# A nanobody against the copper chaperone PCu(A)C

The surface this nanobody covered on PCu(A)C, a copper chaperone from Alphaproteobacteria, was a patch of strands and flanking loops, with charged side chains beside nonpolar ones.

Target sequence: MKSVLRVLPLSLAMFSLTACEPAKAPPAAMLPVAQIDGIDISEPRLRLPPGGRDVTAAYLTLTNNQDVPRKLVGAESPDAARIELHAHLTGADGVKQMRQVNEVVIPAKGTAVLAPGGLHLMVFGIKPDVKPGDQIKITLTFDNARRVSFPTPVVENPSQSVEGDKAHGGHQH

Starting nanobody: QVQLQESGGGLVQPGGSLRLSCAASGSIGSFNSMGWYRQPPGKQREWVATISSSGRAFYADSVKGRFAISRDNAKNTVYLQMNDLKPEDTAVYYCNAAAGLRRSWGQGTQVTVSS

Structure prediction before any mutation:
Amino acid sequence: MKSVLRVLPLSLAMFSLTACEPAKAPPAAMLPVAQIDGIDISEPRLRLPPGGRDVTAAYLTLTNNQDVPRKLVGAESPDAARIELHAHLTGADGVKQMRQVNEVVIPAKGTAVLAPGGLHLMVFGIKPDVKPGDQIKITLTFDNARRVSFPTPVVENPSQSVEGDKAHGGHQH
Amino acid sequence: QVQLQESGGGLVQPGGSLRLSCAASGSIGSFNSMGWYRQPPGKQREWVATISSSGRAFYADSVKGRFAISRDNAKNTVYLQMNDLKPEDTAVYYCNAAAGLRRSWGQGTQVTVSS
Repeated sequence: MKSVLRVLPLSLAMFSLTACEPAKAPPAAMLPVAQIDGIDISEPRLRLPPGGRDVTAAYLTLTNNQDVPRKLVGAESPDAARIELHAHLTGADGVKQMRQVNEVVIPAKGTAVLAPGGLHLMVFGIKPDVKPGDQIKITLTFDNARRVSFPTPVVENPSQSVEGDKAHGGHQH
Repeated sequence: QVQLQESGGGLVQPGGSLRLSCAASGSIGSFNSMGWYRQPPGKQREWVATISSSGRAFYADSVKGRFAISRDNAKNTVYLQMNDLKPEDTAVYYCNAAAGLRRSWGQGTQVTVSS
């Protein structure tokens, strides 16, 4: 007598073809460039210094995947004399002013966004040979003295979203 | 869409050397830089080295002086010469190509440093 082979979920395993094609893989632009202690660093960019000046700004996003708040307390680059943490703060007269701050808080399960018009890295003494298409190395220091380094592209418009021939759904969708 | 293919990984003794290669193909376009990241066992991915379109090379502190990145633009290939390898260099090494904020990744090549 023939044993009955059950039609098992082998066809379901074959339909894992949708799983072997991670069409929803993170776009390359959205992947963090660095990670440390559950903090993701993403979209670092340095604004091209305006008018041949040696002072400019850098921006990035810090995402804290932990249940404990963390603090960014410092930044540096071998391509700059000094980097400071800055914010636009409203003074007693109601006027927003750019001021140095000692830390940037990254909330538990939250995000700190350094962007034009807000929190940012103020970069002093940037080397004069830095051009569009170049990168600089930035190192961040956190409140537990841990440090992380990553390449930071130099861009003309730091507010502009990344466009690419990749991962952003190919732009042709 | 760009494809990146790493090669040159393997098993090596401490103090040894390896040379990784990453060949780029497809819609290569105007990438600003190419580089290497690595993911050690049980740890998060970390940056290793980058070479910009201007030819400037940058290194993580842990590899500075031991690793050298170079590129051959005619072949669309980036290389990582790894010298004086240490057990803590054991990782999957990923090639990366970037155009501004856009990044593309290879599948990775295993490097194991063990006696």

Residues are numbered sequentially along each chain, rather than by an antibody scheme. At the start, the binder's CDR1 and CDR2 lay along target G133 to K137, framework W47 covered target S149 to P151, and CDR3 reached target P153 and V162. Binding was never measured: every structure and outcome here was computed.

## Step 1: A57K

Binder A57, in CDR2, had no stable contact with the target. Predicted engagement of the target persisted essentially unchanged in the A57K variant. Lysine found no partner either, which probably explains the indifference. The swap was not kept.

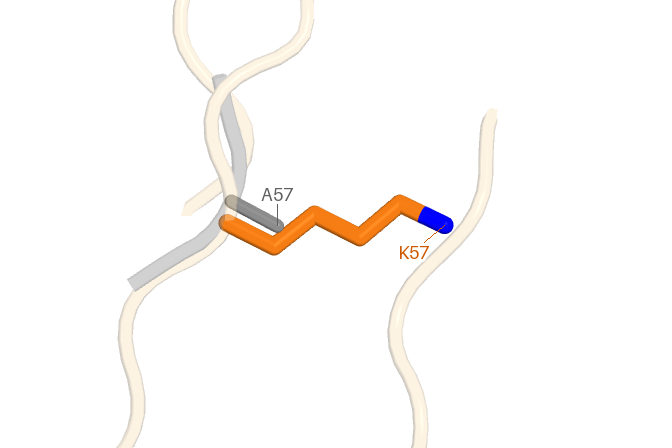
A57K, with no target residue near enough to draw; close-ups show old side chains in gray, new ones in orange and target residues in blue. The close-ups each come from a single predicted structure, whose polar contacts are dashed; the discussion ignores those that don't recur across predictions.

## Step 2: S33G and L101K

In CDR1, S33 hydrogen-bonded to target Q135; in CDR3, L101 rested on target P153 and V162. Relative to the running best, the pair made a far poorer predicted binder and was dropped. No reliable pose emerged. Losing the hydroxyl or charging a nonpolar contact could each have been responsible.

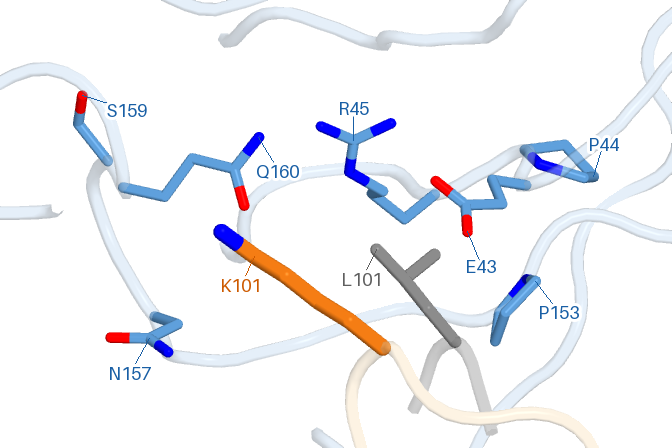
L101K amid target residues including R45, P153 and Q160.

## Step 3: R103Y

CDR3's R103 lay against target A28. The R103Y variant was predicted to bind more avidly and became the running best. Tyrosine kept A28 and added target V162, although binder S33 lost its hydrogen bond to Q135. A ring plausibly suited these nonpolar neighbors better than a charged group.

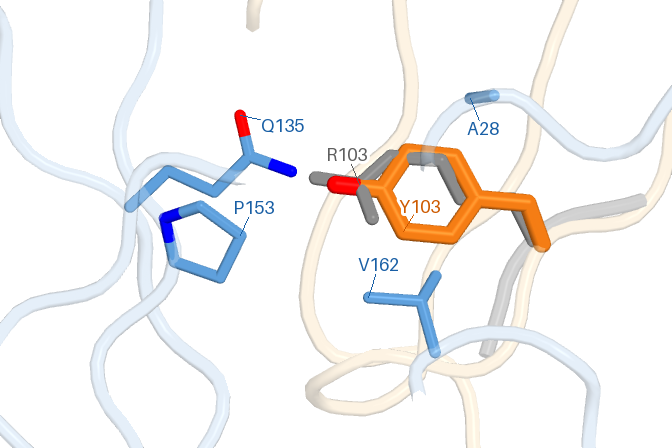
R103Y with target A28, Q135, P153 and V162, the old binder overlaid on the new pose.

## Step 4: Y103D

Binder Y103 now touched target A28 and V162. The Y103D form was modelled to grip far less tightly, so tyrosine stayed. The variant had no dependable pose; a short, charged side chain probably could not replace the ring's packing.

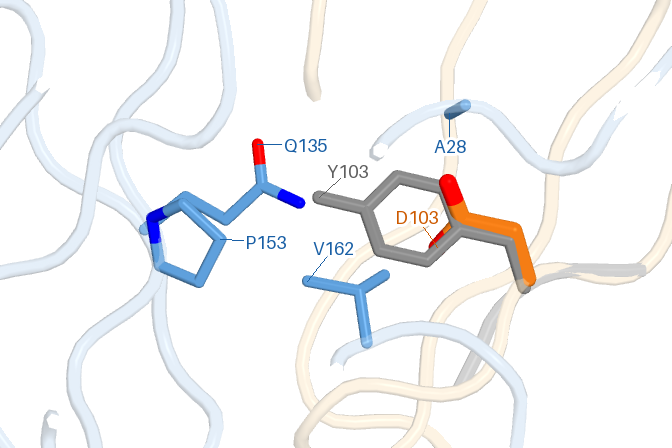
Y103D overlaid on the earlier pose, with target A28, Q135, P153 and V162.

## Step 5: F58Y

F58, in CDR2, lay across target Q135, I136 and K137. Following F58Y, the binder was expected to bind about as tightly as the running best, which stood. Tyrosine kept those contacts and hydrogen-bonded to target D79, perhaps only repaying the cost of taking its hydroxyl out of water.

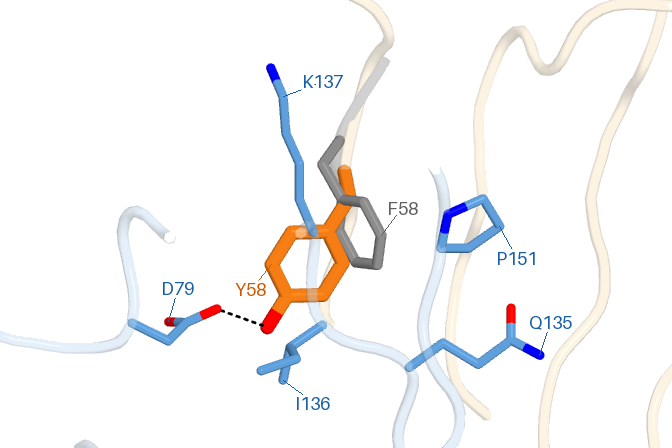
F58Y beside target D79, Q135, I136, K137 and P151.

## Step 6: S53T and Y103F

CDR2's S53 grazed target D134, while Y103 rested on A28 and V162. Per the model, these swaps probably left recognition intact; neither was kept. Threonine made no lasting contact. Phenylalanine lost A28, held V162 and formed backbone hydrogen bonds with target E163 and D165, suggesting that the tyrosine hydroxyl was dispensable.

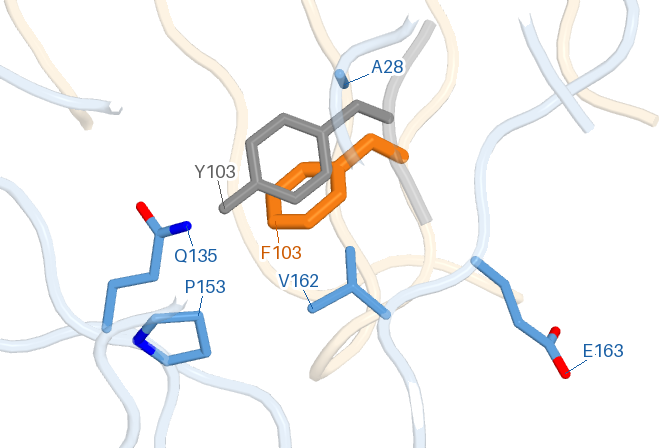
Y103F with target A28, Q135, P153, V162 and E163.

## Step 7: Y103L

Leucine replaced the binder ring that touched target A28 and V162. Predicted engagement waned sharply, and Y103 was retained. Leucine still reached V162 and bonded to E163 through the backbone, but the pose shifted. Nonpolar character alone seemed insufficient; a flat ring may have mattered.

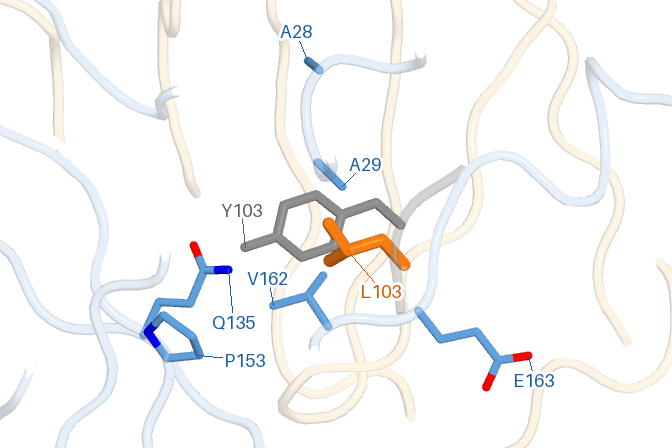
Y103L near target A28, A29, V162 and E163.

## Step 8: F58N

Binder F58 still spanned target Q135 to K137. Relative to the running best, F58N made a better predicted binder and was carried forward. Asparagine packed only against K137, but binder S33 gained a hydrogen bond to the G133 backbone, R56 paired with target D129, and binder K64 no longer sat near the like-charged K137. A side chain smaller than either ring may have let its neighbors settle.

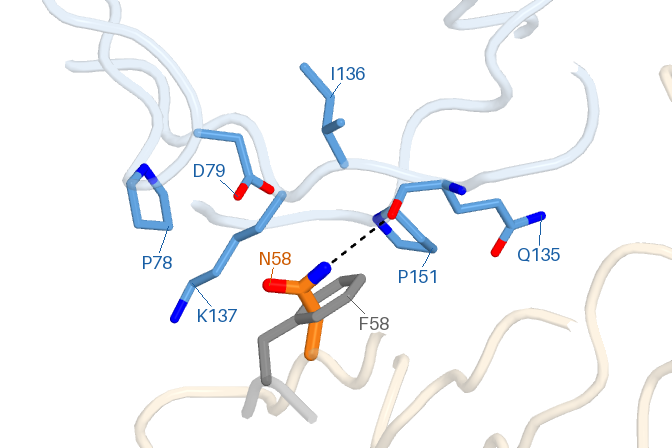
F58N beside target D79, Q135, I136 and K137.

## Step 9: S33W and Y103E

Binder S33 now bonded to the target's G133 backbone and touched Q135, while Y103 only brushed A29, Q135 and P153. This variant was predicted to bind far less avidly and was discarded. It gave no trustworthy pose. Crowding by tryptophan, charge at 103, or both could explain this.

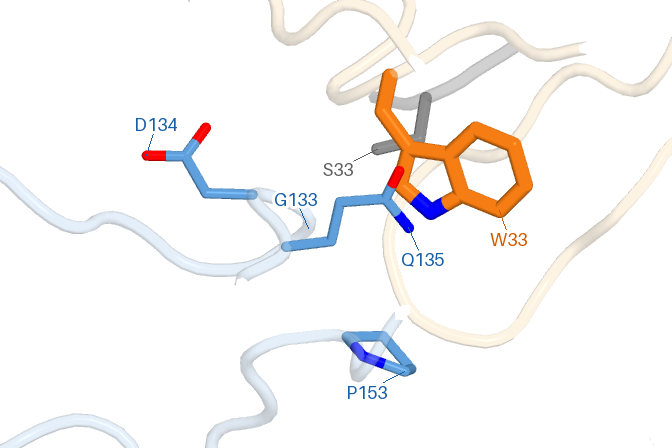
S33W with target G133, D134, Q135 and P153.

## Step 10: S33D and Y103W

The same binder residues, S33 against target G133 and Q135 and Y103 lightly touching A29, Q135 and P153, became aspartate and tryptophan. This form was modelled to grip far less tightly and was set aside. Its pose was uncertain. Aspartate may have repelled target D134, or tryptophan may have been too large; the pairing left this unresolved.

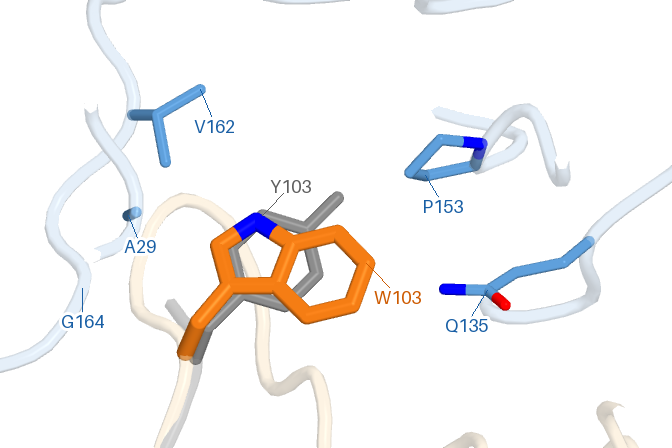
Y103W overlaid on the earlier pose, with target A29, Q135, P153, V162 and G164.

## Step 11: S54R and A98L

CDR2's S54 had no persistent contact by now, and CDR3's A98 just reached target Q135. Following these swaps, the binder was expected to bind more tightly, and it became the running best. Arginine lay along target K131, hydrogen-bonded to the P132 backbone and formed a salt bridge with D134. Leucine packed against Q135 and P153. Both plausibly filled unused space, though their shares were not separated.

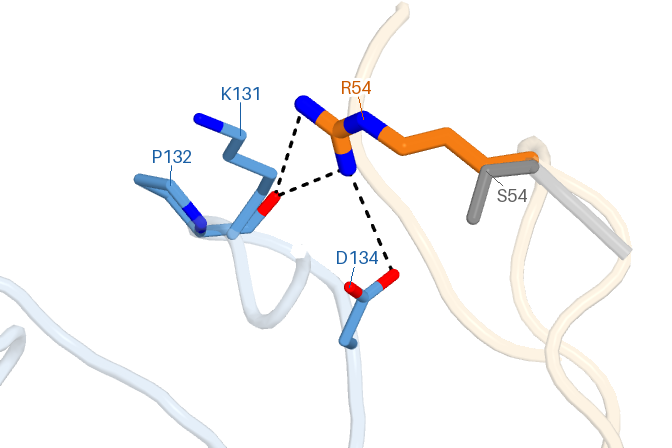
S54R with target K131, P132 and D134.

## Step 12: F31I and R102K

CDR1's F31 skimmed target P132 and G133, and CDR3's R102 had no stable partner. Per the model, the pair probably impaired recognition, so it was dropped. Isoleucine made no steady contact, while lysine touched target E163. Elsewhere, the binder lost its R56 salt bridge to D134, its S33 bond to G133 and its L98 packing on Q135. These indirect losses may have outweighed the new contacts.

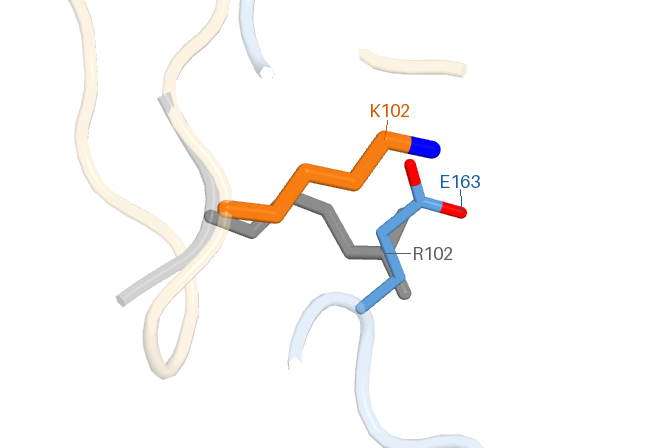
R102K with target E163, the old binder overlaid on the new pose.

## Step 13: T50Y and Y103N

CDR2's T50 sat against target Q135 and P151, and Y103 against V162. Predicted engagement waned, and the running best stood. Y50 hydrogen-bonded to the backbone of target Q135 and K137, and N103 bonded to E163 and D165, but binder S52 lost its hold on D134. Bulk at 50 may have displaced CDR2, or the missing ring at 103 may have been costly.

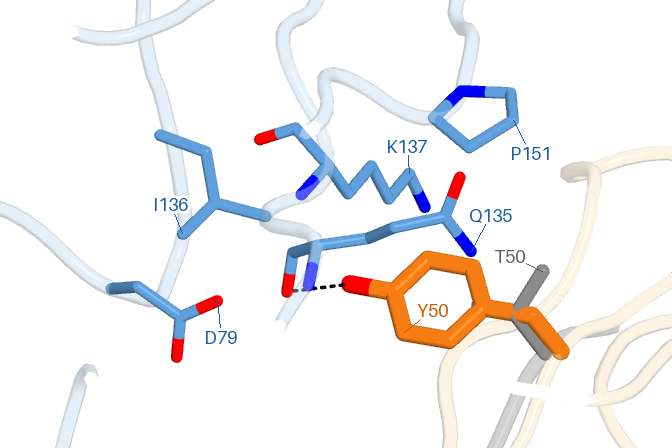
T50Y with target D79, Q135, I136, K137 and P151.

## Step 14: F31D and R102N

Binder F31 again lay lightly on target P132 and G133, with R102 unpartnered. Relative to the running best, these swaps made a roughly equivalent predicted binder and were not adopted. Aspartate grazed the same residues, and asparagine grazed target G164. Both positions seemed peripheral, which leaves the decline in step 12 poorly explained.

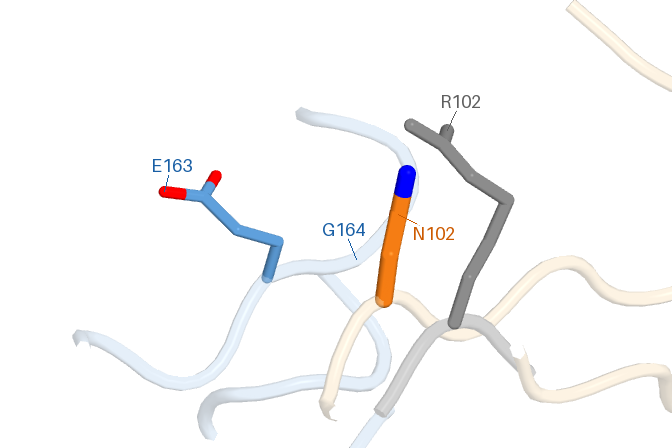
R102N near target E163 and G164.

## Step 15: R54E

Binder R54 touched target K131, the P132 backbone and D134. The R54E variant was predicted to bind less avidly, so arginine stayed. Glutamate formed a salt bridge with K131, but the links to P132 and D134 vanished, as did the binder's S52 bond to D134. Positive charge apparently suited this acidic neighbor better.

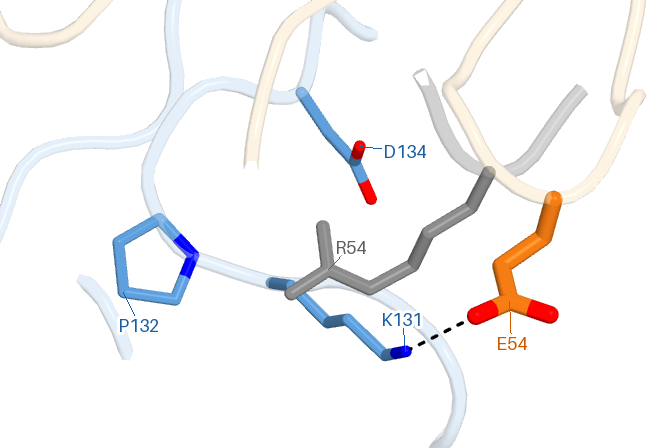
R54E with target K131, P132 and D134.

## The overall best design

The best design carried R103Y, F58N, S54R and A98L. It was predicted to bind far better than the start, with a confidently modelled interface.

Final sequence: QVQLQESGGGLVQPGGSLRLSCAASGSIGSFNSMGWYRQPPGKQREWVATISSRGRANYADSVKGRFAISRDNAKNTVYLQMNDLKPEDTAVYYCNALAGLRYSWGQGTQVTVSS

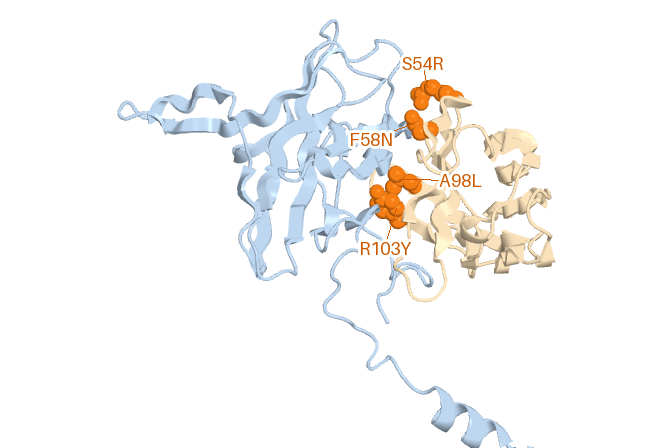
The final complex, with the target pale blue, the binder pale orange and side chains changed from the start as orange spheres.

## What the predictions favor

The predictions favored a CDR2 that met the target's acids, with binder S52 hydrogen-bonding to D134, R54 pairing with it, and R56 reaching D79, D129 and D134. At binder 58, a small amide did better than a ring. Binder W47 covered target K137 and S149 to P151 beside a compact T50, while D61 paired with K137; W47 and D61 were never varied.

Around target P153 and V162, the favored binder side chains were leucines at 98 and 101 and a ring at 103, either tyrosine or probably phenylalanine.

The predictions argued against aspartate or leucine at binder 103 and glutamate at 54. Replacing S33, charging 101 and enlarging 50 also looked risky, although each was tested only alongside another swap.